# Side-chain requirements for a minibinder against a Chloroflexota SRPBCC protein

A surface that mixes exposed hydrocarbon with positive charge poses a chemical problem: a binder must cover the nonpolar groups without leaving nearby charges stripped of water and unpaired. The target here, an SRPBCC family protein from Chloroflexota, presents such a site. Aromatic and basic side chains lie together on its strands, beside loops rich in leucine and proline. The binder is a 67-residue miniprotein with two helices and a short tail. All structures and effects on binding described here are computed, not measured.

Target sequence: MSSSIYVDAPAERVWKLIDEARYWPEWSTICVKVWGAPDEDGWQRGHRFGFLLRIGGRQIPFFVTITRVEAGKLIKWHSTKFTITAVRSISVESEGNGCRVTDSKCFSSYLLPIGLAYPRGIIRTMTESWLSEIKNEAESHE

Starting binder: GDEDDEEFRRIEARQDRELAATVRRAERRARRVARRLGLDEAEYQRARRLIGAASIRRFLLTFDADD

Each round makes one or more changes to the binder and is judged against the working design, the best variant up to that point.

## The charged strand surface and the binder's tail

In round 1, E12M is predicted to impair binding severely. Binder E12, in helix 1, forms salt bridges with target R48 and K81 and rests against target F63. Methionine has a similar reach but no charge, and the variant cannot be placed on the target with confidence. Loss of the ion pairs is the likely cause, and the glutamate stays.

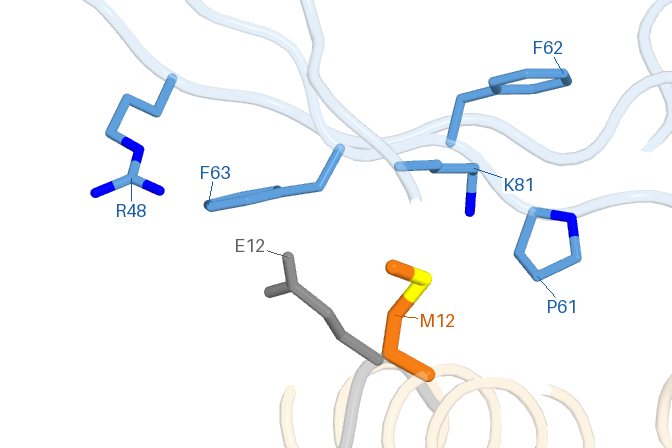
E12M beside target R48, F63 and K81, with the old side chain in gray, the new one in orange and target residues in blue. Only one of the repeated predictions is pictured each time, with dashes for its possible hydrogen bonds; only those that persist from model to model count as bonds in the text.

Round 2 introduces D66R, which is predicted to strengthen binding. The aspartate in the binder's tail only grazes target Q59, whereas arginine lies against it and hydrogen-bonds to the backbone of target G57. Binder D64 also gains contact with target R58, although binder Q15 loses its hydrogen bond to target K81. Arginine's length probably helps fasten the tail, and the change enters the working design.

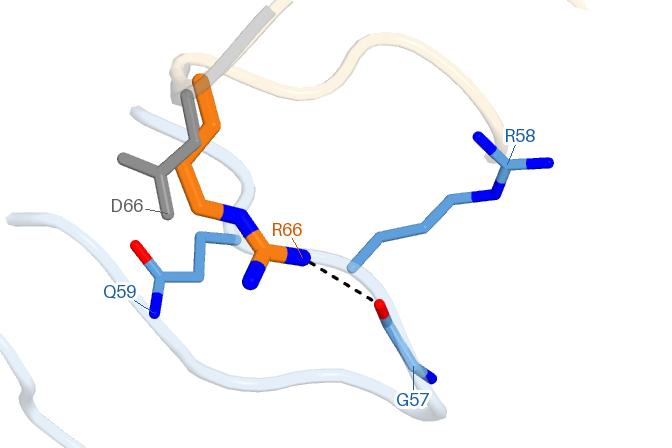
D66R with target G57, R58 and Q59.

## Helix 2 and the edge of the hydrophobic loop

With A54L, in round 3, predicted affinity is higher. The alanine in helix 2 has no stable partner, and leucine just reaches target L116. Extra nonpolar surface may suit this loop, though so light a contact hardly explains the gain. The leucine is carried forward.

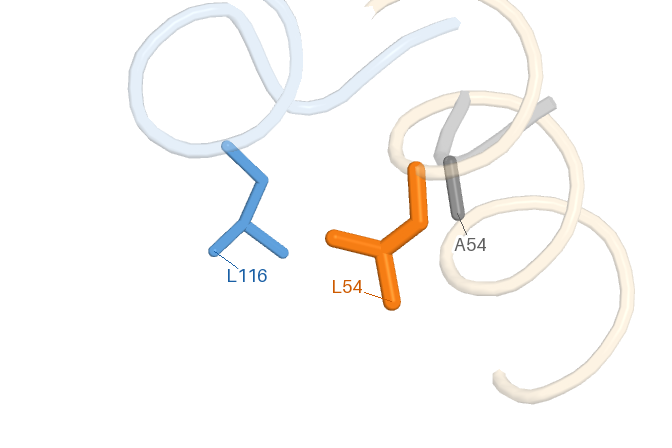
A54L with target L116.

R46A, in round 4, leaves predicted binding essentially unchanged. Neither side chain at this helix 2 position maintains contact with the target, and the working design retains the arginine.

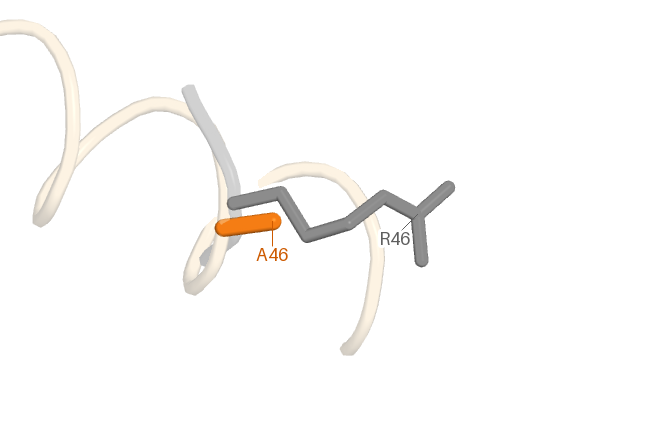
R46A, with no target residue near enough to be drawn.

## The aromatic patch and its surroundings

Round 5 tests Q15Y, which is expected to enhance affinity. In helix 1, the glutamine merely brushes target P61, F63 and K81, while tyrosine settles against all three. A broad ring plausibly fits the surface formed by proline, phenylalanine and the hydrocarbon stem of lysine. Elsewhere, a backbone hydrogen bond to target R58 passes from binder T62 to binder L61. The tyrosine is kept.

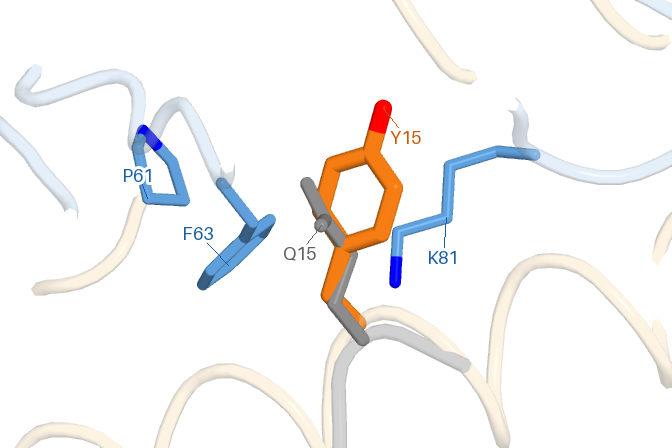
Q15Y with target P61, F63 and K81.

The round 6 variant, R49V+A53W+D64Y, is predicted to bind more weakly. In helix 2, valine loosens the arginine's contact with target L111, and tryptophan adds target L112 and I114 to the alanine's partners, P113 and A117. In the tail, tyrosine meets target W35 and L52, giving up the aspartate's contact with target R58 and its hydrogen bond to the target Q59 backbone. Any of the three could be responsible, and none is retained.

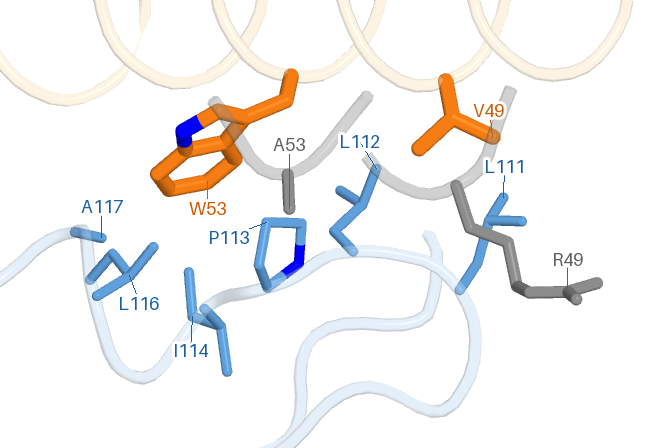
A53W and R49V with target L111, L112, P113, I114 and A117.

In round 7, F8M makes little difference to predicted affinity. Methionine in helix 1 touches the same target residues as phenylalanine: W35, F49, G50 and F63. Nonpolar coverage seems to matter more here than a ring. The working design keeps F8.

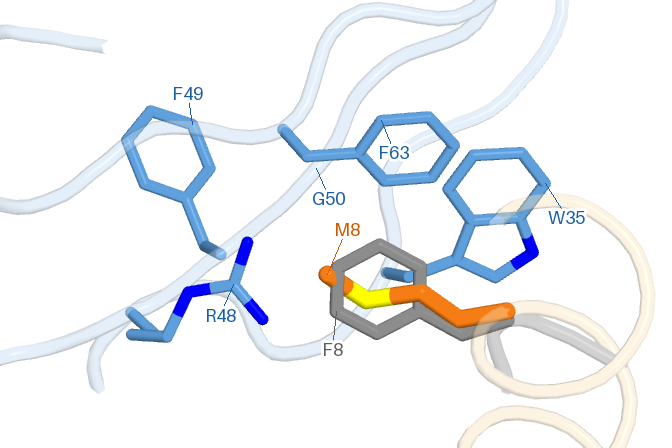
F8M with target W35, F49, G50 and F63.

Y15W, in round 8, is predicted to be about neutral for binding. Tryptophan covers target P61, F63 and K81 as tyrosine does, suggesting that the patch accepts either ring and has no special need for the hydroxyl. Binder Y15 remains.

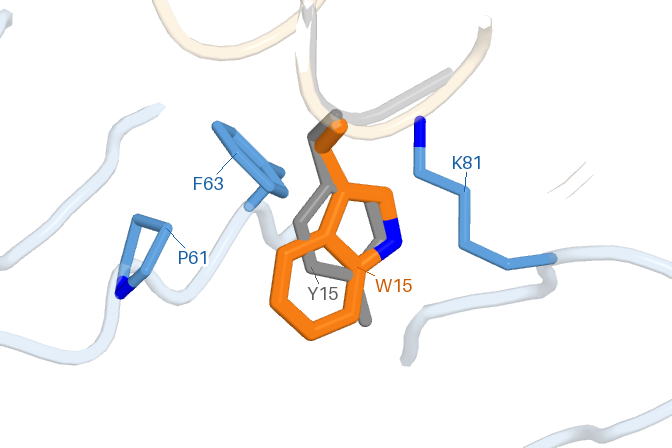
Y15W with target P61, F63 and K81.

## The ends of the binder

Round 9 makes the change D2S, and predicted affinity holds level. This position at the start of helix 1 has no lasting target contact as either aspartate or serine. The change is set aside.

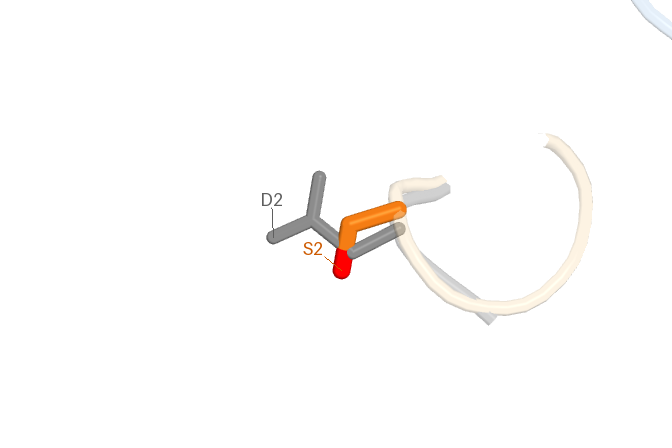
D2S, with no target residue close enough to show.

A65Y, in round 10, has no appreciable effect on predicted binding. Both tail residues touch target Q59 and share a backbone-to-backbone hydrogen bond with it. Tyrosine also reaches target W35 and L52, but binder Y15 loses contact with target P61, so gain and loss may cancel. The alanine stays.

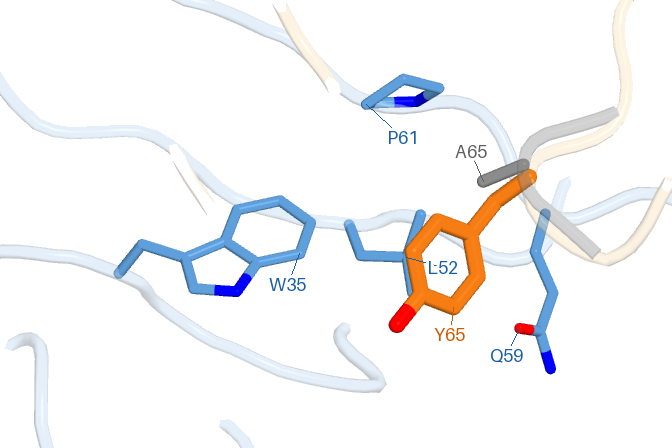
A65Y with target W35, L52, Q59 and P61.

## Where the helices meet the target's loops

In round 11, D16L+I56L+L60V is expected to reduce affinity sharply. In helix 1, leucine still touches target K81 but cannot form the aspartate's salt bridge. In helix 2, binder position 56 leaves target F82 and lies against I84, L112 and A117. Valine at binder position 60 keeps target P119 but loses Y118 and the backbone hydrogen bond to R58. Charge pairing and fit are altered together, so their costs cannot be separated, and the set is dropped.

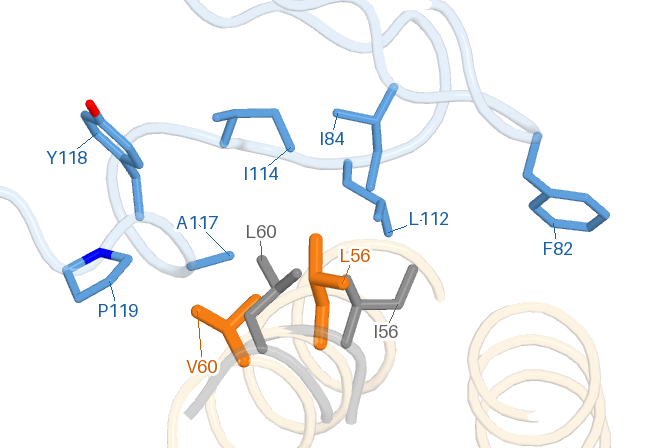
I56L and L60V with target F82, I84, L112, A117, Y118 and P119.

Predicted affinity is about the same with L50V, in round 12. Valine in helix 2 sits against target L116, which leucine only skims, and binder L19 gains contact with target F82. These additions bring no evident benefit, and the working design keeps L50.

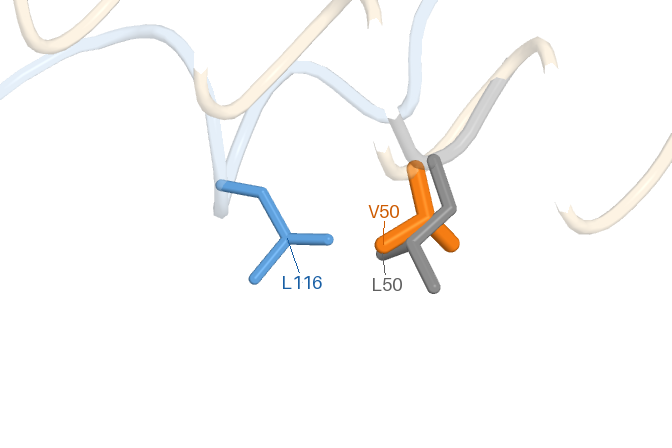
L50V with target L116.

Round 13 tests L60Q, which is predicted to weaken binding. The leucine lies against target Y118 and P119 and makes a backbone hydrogen bond with target R58. Glutamine replaces these with a hydrogen bond to target Y118, and contacts shift as far away as helix 1. The polar bond apparently fails to repay the lost fit, so leucine is retained.

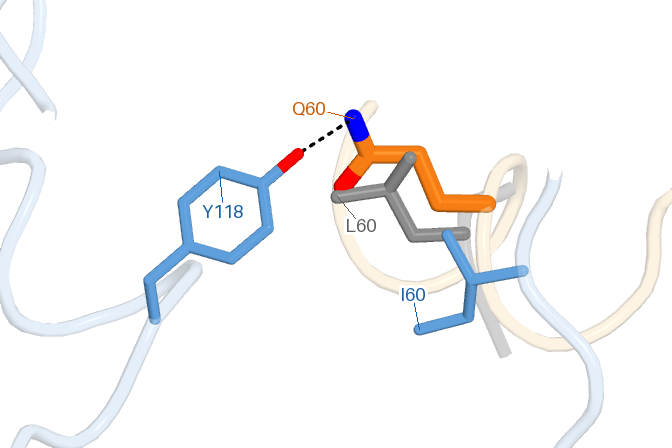
L60Q with target I60 and Y118, the old binder superimposed on the new pose.

I11V+R57V+L61Y, in round 14, is predicted to improve binding. Binder V11 preserves the isoleucine's contacts with target W35, P61 and F63. Binder V57 gives up the arginine's contact with target P119 and hydrogen bond to the Y118 backbone, and nestles against target I114, A117 and Y118. Binder Y61 extends beyond target P119 to Y118 and I123, while the backbone hydrogen bond to target R58 returns to binder T62. Broader nonpolar coverage by helix 2 is a plausible explanation, though no single change can be credited. All three are carried forward.

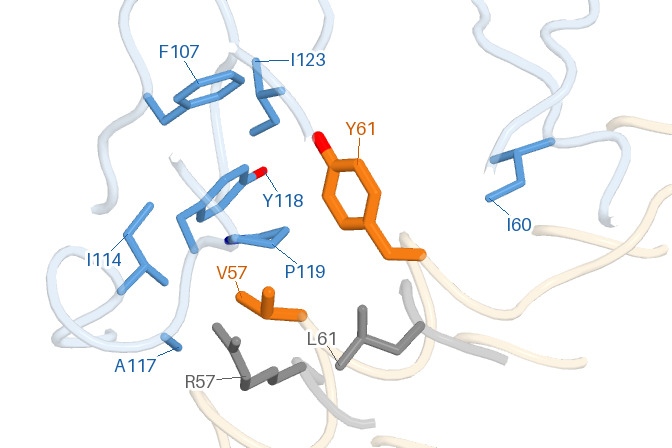
R57V and L61Y with target I114, A117, Y118, P119 and I123.

In round 15, L19W lowers predicted affinity. The helix 1 leucine rests on target K81, whereas tryptophan lies on target F82 and I84. Binder Y15 then loses target K81, and binder V23 loses target F82, suggesting that the large ring displaces its neighbours. L19 stays in the working design.

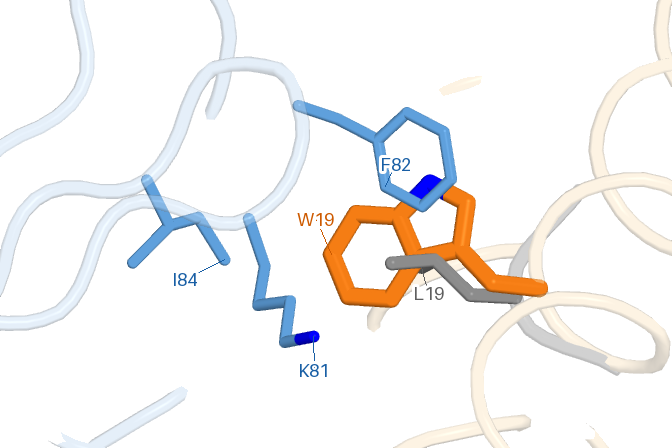
L19W with target K81, F82 and I84.

A53L, in round 16, is predicted to impair binding. Leucine keeps the alanine's contacts with target P113 and I114 and adds A117. However, binder L54, I56 and V57 lose target A117, I84 and I114, respectively. A small residue may let helix 2 sit close to the loop, a reading also consistent with the tryptophan variant of round 6. Alanine is retained.

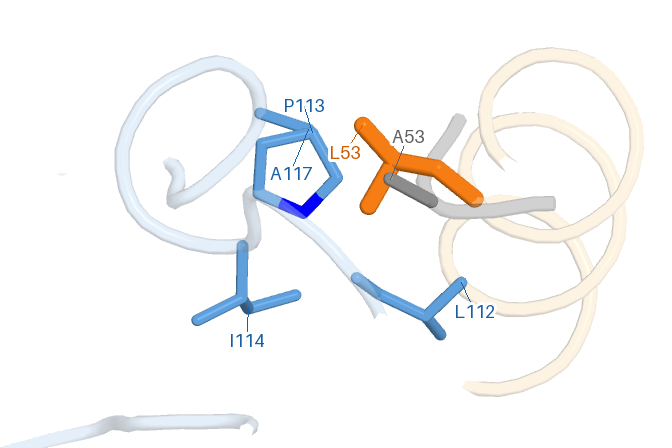
A53L with target L112, P113, I114 and A117.

Round 17 combines Y15F+V57R+Y61L, and the variant is predicted to bind more weakly. Phenylalanine holds target F63 and K81 but loses P61. Arginine hydrogen-bonds to the backbone of target L116 and Y118 but leaves I114, and leucine regains the backbone bond to target R58 while releasing Y118 and I123. The added hydrogen bonds seem not to compensate for the lost nonpolar contact, although each change's share is unknown. The working design is unchanged.

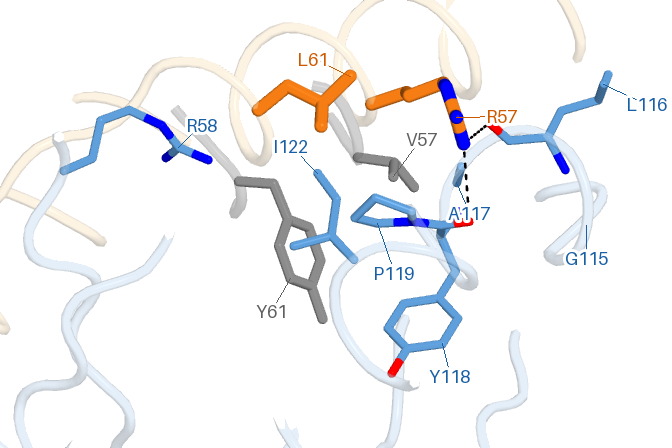
V57R and Y61L with target R58, L116, A117, Y118 and P119.

In round 18, I56Y is predicted to weaken binding greatly. Isoleucine fits against target F82 and I84, while tyrosine keeps I84 but abandons F82 for I114 and Y118. Binder Y61 loses target Y118 and I123, and binder T62 no longer rests against target R58. The ring probably intrudes on space that the end of helix 2 needs, and isoleucine is kept.

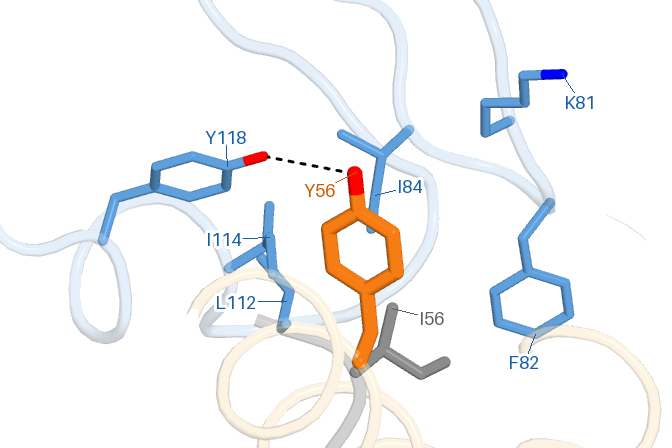
I56Y with target F82, I84, I114 and Y118.

## The interface as a whole

The best design of the series carries I11V+Q15Y+A54L+R57V+L61Y+D66R. It is predicted to bind far more tightly than the starting binder, and its interface is modelled with confidence.

Final binder: GDEDDEEFRRVEARYDRELAATVRRAERRARRVARRLGLDEAEYQRARRLIGALSIVRFLYTFDARD

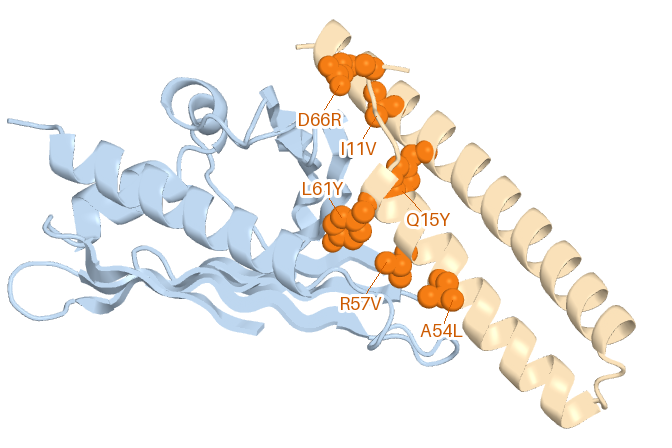
The final complex, with the target in pale blue, the binder in pale orange and side chains that differ from the start as orange spheres.

Along helix 1, the predictions favor nonpolar side chains bordered by acids. Binder positions 8 and 11 cover target W35 and F63, with phenylalanine or methionine serving at 8, and position 15 suits tyrosine or tryptophan. Binder D4 and E7 pair with target K33, binder E12 with target R48 and K81, and binder D16 with target K81. Among these acids, the evidence is clearest for E12.

Along helix 2, they favor close attention to size: alanine at 53, leucine at 54 and isoleucine at 56, with valine at 57 and tyrosine at 61 supported only as part of a combination. Leucine is preferred to glutamine at 60, although it is not among the final design's main contacts. The tail holds target G57 to Q59 through hydrogen bonds involving the backbone, and arginine is favored at binder position 66. The changes tested at binder positions 2, 46, 50 and 65 matter little.

The predictions argue against removing the charge at binder position 12 and against adding bulk at 19, 53 or 56, where larger side chains gain contacts of their own while their neighbours lose theirs.